# Editing an antibody Fv against an Acetobacteraceae monooxygenase

The surface covered by this antibody Fv comprised one face of a helix, with a neighboring loop and strand, on a monooxygenase from Acetobacteraceae. Charged side chains lay among small hydrophobic patches.

Target sequence: MADGPVVIFVDFANHDFSAERTEALKPMAEEIGRAPGFLWKIWTEDRQAGRAGGVYLFSSRALAETYVEAHRLRLAKRGVHEMVAEYRSINATLSAINHAPVGQLPSGQ

Starting Fv: VH: EVQLQQSGAELVKPGASVKLSCTASGFTRSDPYTHWVKQRPEQGLEWIGRIDTNDGYTKYDPKFQGKATITADTSSNSAYLQLSSLTSEDTAVYYCSRRSNTVPAYYWGQGTLVTVSA VL: DIQMTQSPSSLSASLGGKVTITCKASQDIKDFLAWYQHKPGKGPRLLIHYADLLGPGIPSRFSGSGSGRDYSFSISNLEPEDIATYYCLQLGPNYTFGGGTKLEIK

Predicted starting complex, target first:
């Protein structure tokens, strides 16, 4: 339970949804992809609420916690002071039925 | 409004156990961790541990492993600190704390005084 | 497993003066450090986070600096309400408080 993959939801204020902002964020996307335990991220936007964020998969809760703290610091130093972060365990049985990419077990041959 | 409400003061005998509560209200879309902190008059503040109130995921300072047990009840938005085998070293004010979405350890309960006396 | 060594344990200063308090971490904590003010009967109040960022509504006469293992906190233009105990807090997966500094104002 505590040692398996975990999903996190991250959300913060964002007022720029331009293609220029997307280009400017590519180096951060590369950096995030190198975080220990990172598996994938879906980048999310809510233009009407002025929010951006992501849904991430990490290989363990401890590595996700380390990432969240580092990301809070990174955003705060860039003037983004408010960040919501939430953690969710994965129901592996149900997720497997829908072929969700939520972890690995050795595939039988 | 955002509030952490703690249970009342306890006067207990050495060797007994005590369970303190911390109830959160007014929190929306926030980091789930409730932290417990010990404050002795002459020893300053000590972090005891934390719990994710949604699923019970805990971490403790090694000094408090075996002394403290942190639990949660999601239906009442409450976290609990149980202290076992009480001694005079356990006489302290105990705080619960949560971060805001902006700053760490921003919200604090009012504190619960535990007095261990023969 | 991080240790925080805070100095001094107490100090006394005059109104309008300036004081500086230090914390040294046992290893590089990469700016994961906050400073708190604690008064009797109240919960701690966040002053500085991430080494040098002011908390919400905190006056600029409070400041923080440092990096790596060595961090400093200063209060300028001391006021009577600054009588308190001040703590550094190592942020991260686990928290570690410094030993605290009692400030008295003459």
């Amino acid at each position: 339970m505590a040692d398996g993959p975990v999903v996190i939801f991250v959300d913060f204020a964002n007022h720029d949804f331009s293609a220029e902002r997307t280009e400017a964020l590519k180096p951060m996307a590369e950096e995030i992809g190198r975080a220990p335990g990172f598996l994938w991220k879906i980048w999310t936007e809510d233009r009407q609420a002025g929010r951006a964020g992501g849904v991430y998969l990490f290989s363990s809760r401890a590595l996700a916690e380390t990432y969240v703290e580092a990301h809070r610091l990174r955003l705060a130093k860039r003037g983004v002071h408010e960040m919501v972060a939430e953690y969710r365990s994965i129901n592996a049985t149900l997720s497997a039925i829908n072929h969700a990419p939520v972890g690995q077990l050795p595939s039988g041959q | 409004e955002v509030q952490l409400q703690q249970s009342g003061a306890e006067l207990v005998k050495p060797g007994a156990s005590v369970k303190l509560s911390c109830t959160a209200s007014g929190f929306t879309r926030s980091d789930p961790y409730t932290h417990w902190v010990k404050q002795r008059p002459e020893q300053g503040l000590e972090w005891i541990g934390r719990i994710d109130t949604n699923d019970g995921y805990t971490k403790y300072d090694p000094k408090f492993q075996g002394k403290a047990t942190i639990t949660a009840d999601t239906s009442s938005n409450s976290a609990y600190l149980q202290l076992s085998s009480l001694t005079s070293e356990d006489t302290a004010v105990y705080y619960c704390s949560r971060r805001s979405n902006t700053v760490p350890a921003y919200y604090w309960g009012q504190g619960t005084l535990v007095t261990v006396s023969a | 497993d991080i240790q925080m060594t805070q100095s001094p344990s107490s100090l006394s200063a005059s109104l309008g003066g300036k004081v500086t308090i230090t914390c040294k971490a046992s290893q590089d904590i990469k700016d994961f450090l906050a400073w708190y003010q604690h008064k009797p009967g109240k919960g701690p109040r966040l002053l500085i986070h991430y080494a040098d960022l002011l908390g919400p509504g905190i006056p600029s006469r409070f400041s923080g600096s440092g990096s790596g293992r060595d961090y400093s906190f200063s209060i300028s233009n001391l006021e009577p309400e600054d009588i308190a105990t001040y703590y550094c807090l190592q942020l991260g997966p686990n928290y570690t408080f410094g030993g605290g500094t009692k400030l008295e104002i003459k």

All structures and effects on binding described here were predicted by a model, not measured in a laboratory. Heavy- and light-chain residues carry H: and L:, target residues have no prefix, and numbering is sequential along each chain. Each mutant was built on the baseline, the best design so far.

## H:R50P/H:N54R/L:D31S

H:R50 formed a salt bridge with E65, as did L:D31 with K77, while H:N54 grazed R88. The mutant ranked far worse and was dropped. H:R54 paired with E86 but sat near the like-charged R88. Both original bridges vanished, along with other bonds to K77, and a substitute bridge from H:K59 to E65 apparently could not compensate.

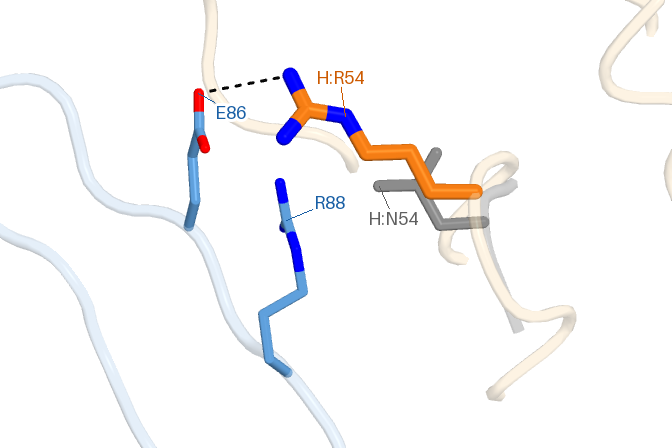
H:N54R beside E86 and R88, with the old side chain gray, the new one orange and target residues blue. Throughout, dashed lines are the polar contacts of just the one model drawn; the discussion ignores those that don't recur across predictions.

## H:S30V/H:Y57K/L:Y50I

H:S30 skimmed V84 to E86, H:Y57 lay against R61, and L:Y50 covered R72, L73 and A76, with a backbone hydrogen bond to K77. The calculation strongly disfavored this set. No reliable pose emerged, though lysine beside R61 may have been repulsive.

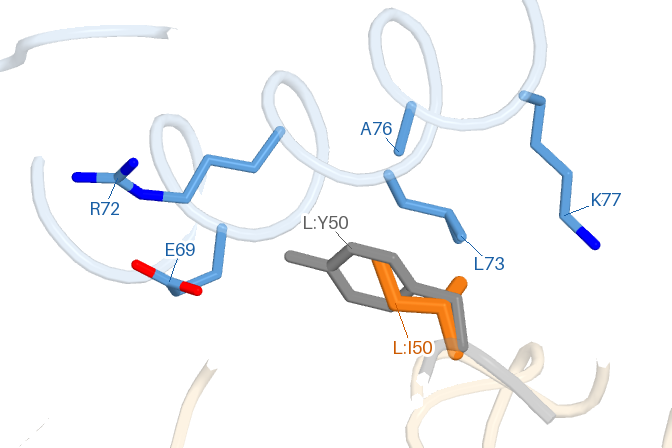
L:Y50I with E69, R72, L73, A76 and K77.

## H:D52S/H:D55T

Both CDR-H2 aspartates formed salt bridges with R61. Replacing them was predicted to weaken binding greatly. The Fv could not be placed confidently, plausibly because neutral hydroxyls hold an arginine less well than two carboxylates.

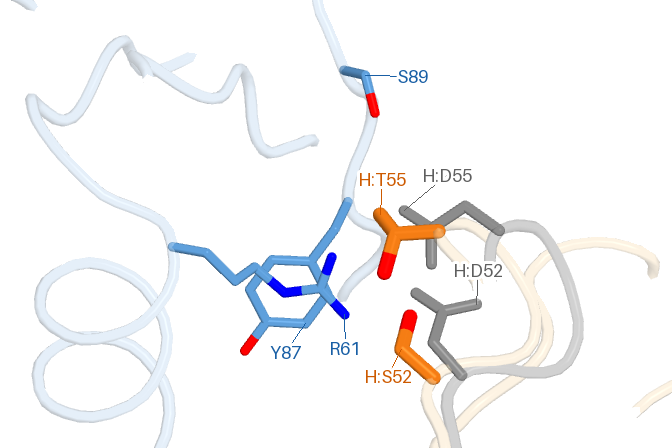
H:D52S/H:D55T laid onto the baseline pose, near R61, Y87 and S89.

## H:S30A/H:D52V/H:R99K

H:S30 lightly touched V84 to E86, H:D52 paired with R61, and H:R99 rested on R72 despite their like charges. The mutant was far inferior by the score. Its pose was uncertain, but losing a bridge to R61 may have contributed.

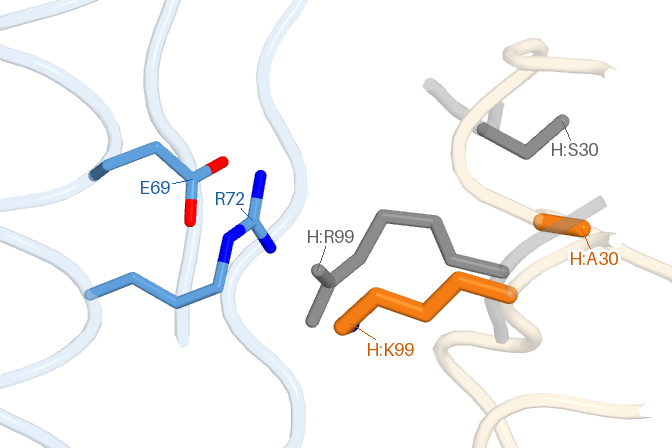
H:R99K and H:S30A, shown with E69 and R72.

## H:N101W/H:V103I/L:F32L

H:N101 in CDR-H3 lay along E82, M83 and V84, bonding backbone to backbone with M83. H:V103 had no stable contact, and L:F32 covered E69, A70 and L73. The mutant ranked better and became the baseline.

H:W101 spanned H81 to V84 without the M83 bond, H:I103 stayed uninvolved, and L:L32 kept only L73. Nearby, H:R99 gained a salt bridge to E69, and H:T102 bonded to the H81 backbone. The broad indole probably suited this loop, although no edit was tested alone.

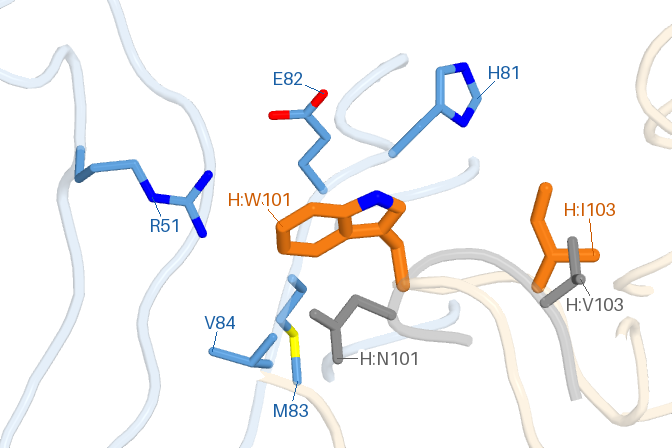
H:N101W/H:V103I with R51 and H81 to V84.

## H:Y57L/L:L32F/L:Y50L

H:Y57 touched M1 and R61, L:L32 touched L73, and L:Y50 lay across the helix from R72 to K77. These edits were predicted to be severely damaging. No dependable pose was found. Since the starting design had accommodated L:F32, the lost tyrosines were the likelier cause.

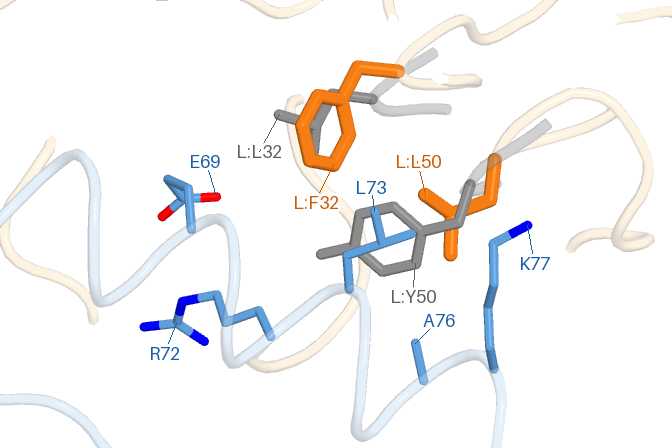
L:Y50L and L:L32F with E69, R72, L73, A76 and K77.

## H:Y57W/L:G92Y

H:Y57 leaned on M1 and R61, whereas L:G92 in CDR-L3 made no lasting contact. The pair was predicted to strengthen binding and was carried forward. H:W57 covered M1, A2, D3 and R61 and hydrogen-bonded to E65, while L:Y92 reached T66. Either larger side chain could have helped by burying more surface.

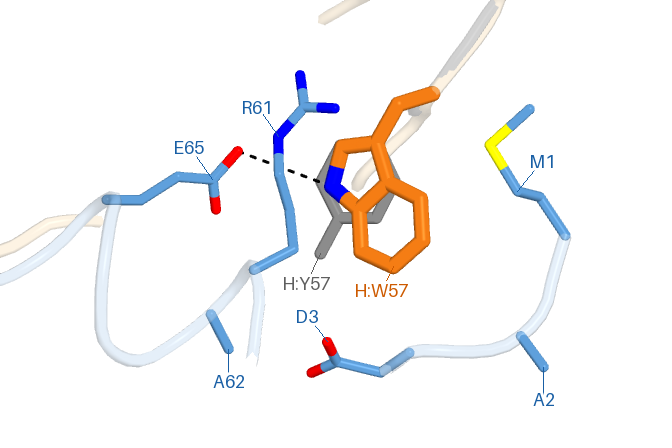
H:Y57W among M1 to D3, R61, A62 and E65.

## H:T34V/H:T102D/L:P93G

H:T34 had no steady partner, H:T102 touched R72 and bonded to the H81 backbone, and L:P93 rested on T66. The calculation favored this mutant, making it the baseline.

H:D102 kept the bond between backbones, hydrogen-bonded to the H81 side chain and touched A76. H:V34 remained uninvolved, and L:G93 only grazed T66. The light chain gained contacts with E69 and A70, while H:R29 lost its bridge to D11 and H:W101 left H81. The benefit may have come from the carboxylate accepting a bond from histidine, or from a more flexible CDR-L3.

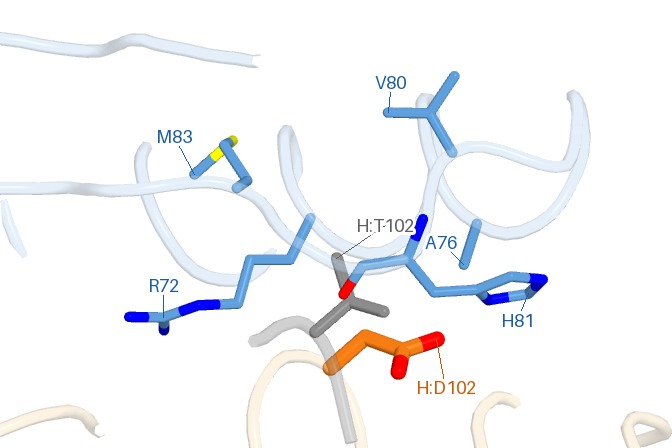
H:T102D with R72, A76, V80, H81 and M83.

## H:D52Y/H:D102Q/L:L91Y

H:D52 paired with R61, H:D102 held H81 and A76, and L:L91 touched E69. The result ranked far below the baseline. H:Y52 bonded to the Y87 backbone and H:Q102 to those of R72, V80 and M83, while L:Y91 scarcely reached E69. These bonds seemingly could not replace the R61 bridge or the bonds L:Y50 lost to E69 and K77.

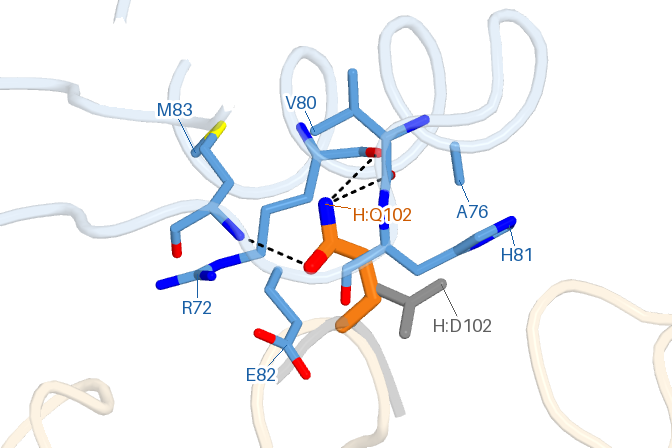
H:D102Q with R72, A76 and V80 to M83.

## H:W57Y/H:W101N

Both positions reverted to their starting residues. H:W57 had engaged M1 to D3, R61 and E65, and H:W101 had covered E82 to V84. The reversion was inferior by the score. H:Y57 touched only R61 and E65, H:N101 made a backbone hydrogen bond to R72, and H:D102 lost its bonds to H81. This suggested that at least one tryptophan contributed useful packing.

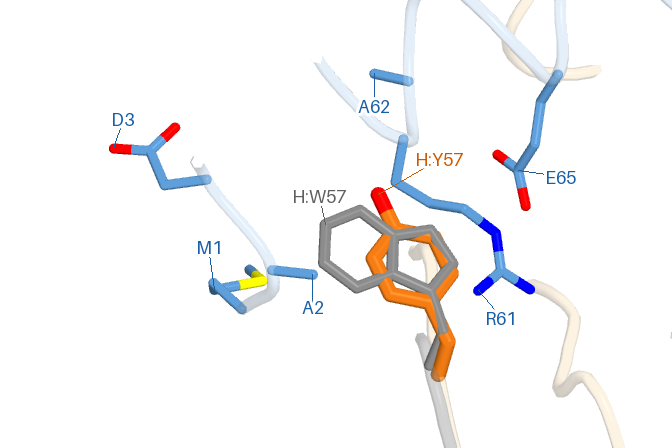
H:W57Y among M1 to D3, R61, A62 and E65.

## H:R29K/H:R50Q/L:L91F

H:R29 no longer had a stable contact, H:R50 paired with E65, and L:L91 lay against E69. Binding was predicted to weaken sharply. The Fv adopted a different pose, with L:F91 on E82 and neither H:K29 nor H:Q50 engaged. The E65 bridge may have helped to set the orientation.

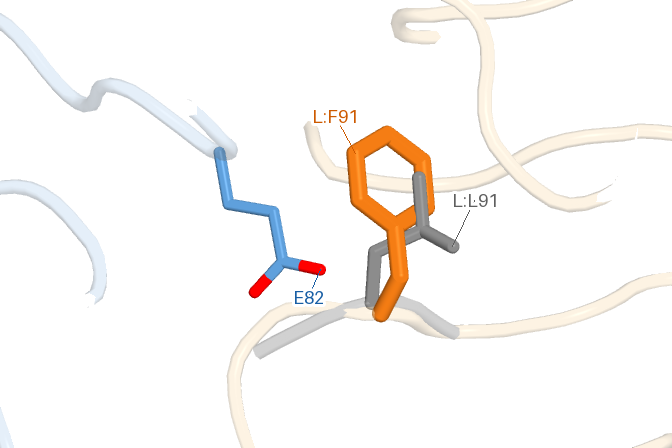
L:L91F near E82, with the baseline laid onto the new pose.

## H:R99E/H:D102Y/L:Y50H

H:R99 bridged to E69 beside R72, H:D102 bonded to H81, and L:Y50 bonded to E69 and K77. The combination was heavily disfavored by the calculation. Its pose was unresolved, but glutamate facing E69 could have turned attraction into repulsion.

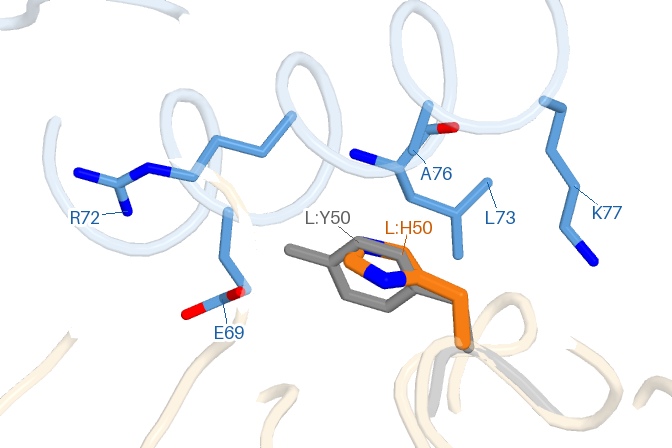
L:Y50H laid onto the baseline pose, with E69, R72, L73, A76 and K77.

## H:Y33I/H:R99Q/L:L32A

H:Y33 hydrogen-bonded to R61 and E65 and leaned on Y87, H:R99 paired with E69, and L:L32 covered E69, A70 and L73. This mutant ranked much worse. H:I33 lost steady contact, and H:Q99 and L:A32 merely brushed the helix. The shorter side chains probably could not reach their partners.

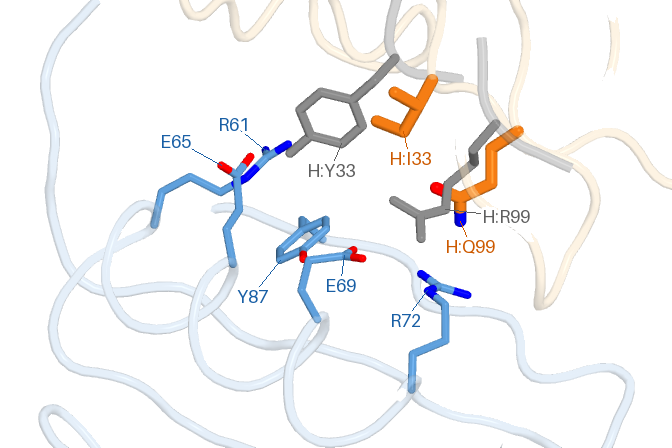
H:Y33I/H:R99Q with R61, E65, E69, R72 and Y87.

## H:D102I/L:L91V/L:Y95H

H:D102 bonded to H81, while L:L91 touched E69 and L:Y95 hydrogen-bonded to it. The edits were predicted to be highly damaging. Without a trustworthy pose, disrupted bonding to H81 and E69 remained only a possible explanation.

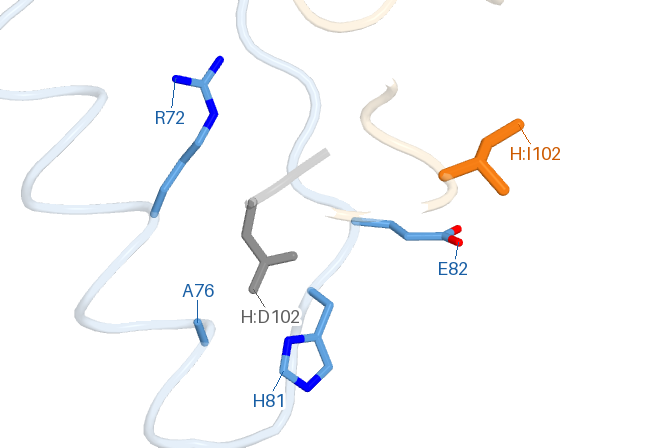
H:D102I laid onto the baseline pose, near R72, A76, H81 and E82.

## H:D55E/H:R99Y/L:D52Q

The old residues formed salt bridges with R61, E69 and K77, respectively. By the score, the mutant was greatly inferior. H:E55 bonded to S89 instead, H:Y99 hydrogen-bonded to E69, and L:Q52 hardly met K77. Lost charge pairing was the likely cost, and even the glutamate, though still acidic, did not keep its bridge.

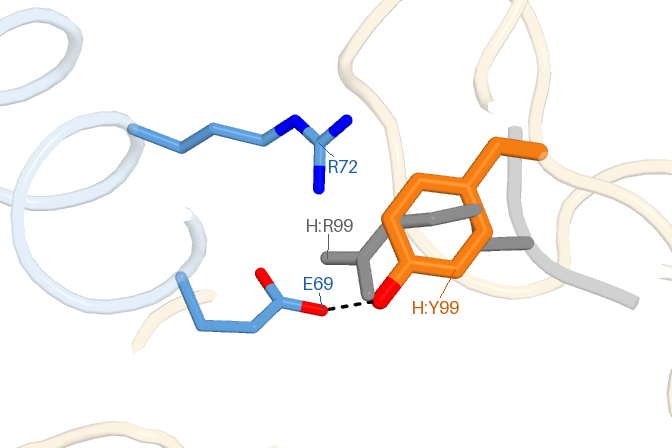
H:R99Y beside E69 and R72.

## The final design and what the target wants

The best design carried H:T34V/H:Y57W/H:N101W/H:T102D/H:V103I and L:F32L/L:G92Y/L:P93G. It ranked far better than the start, with a confidently predicted interface.

Final Fv: VH: EVQLQQSGAELVKPGASVKLSCTASGFTRSDPYVHWVKQRPEQGLEWIGRIDTNDGWTKYDPKFQGKATITADTSSNSAYLQLSSLTSEDTAVYYCSRRSWDIPAYYWGQGTLVTVSA VL: DIQMTQSPSSLSASLGGKVTITCKASQDIKDLLAWYQHKPGKGPRLLIHYADLLGPGIPSRFSGSGSGRDYSFSISNLEPEDIATYYCLQLYGNYTFGGGTKLEIK

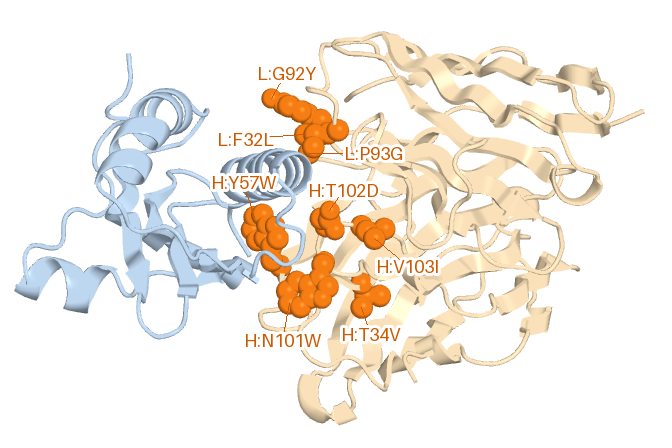
The final complex, with the target pale blue, the binder pale orange and changed side chains as orange spheres.

The predictions favored matching the helix charge for charge: aspartates H:D52 and H:D55 for R61, arginines H:R50 and H:R99 for E65 and E69, and L:D52 for K77. They also favored aromatics that both pack and hydrogen-bond, namely H:Y33, H:W57 and L:Y50. Along H81 to V84, the preferred combination was the bulky H:W101 beside the short, acidic H:D102.

The calculations argued against removing the heavy chain's salt bridges to the helix, even in exchange for new hydrogen bonds, and against shrinking the aromatics at H:33, H:57 and L:50. Because every mutant combined edits, these preferences for individual positions remained inferences.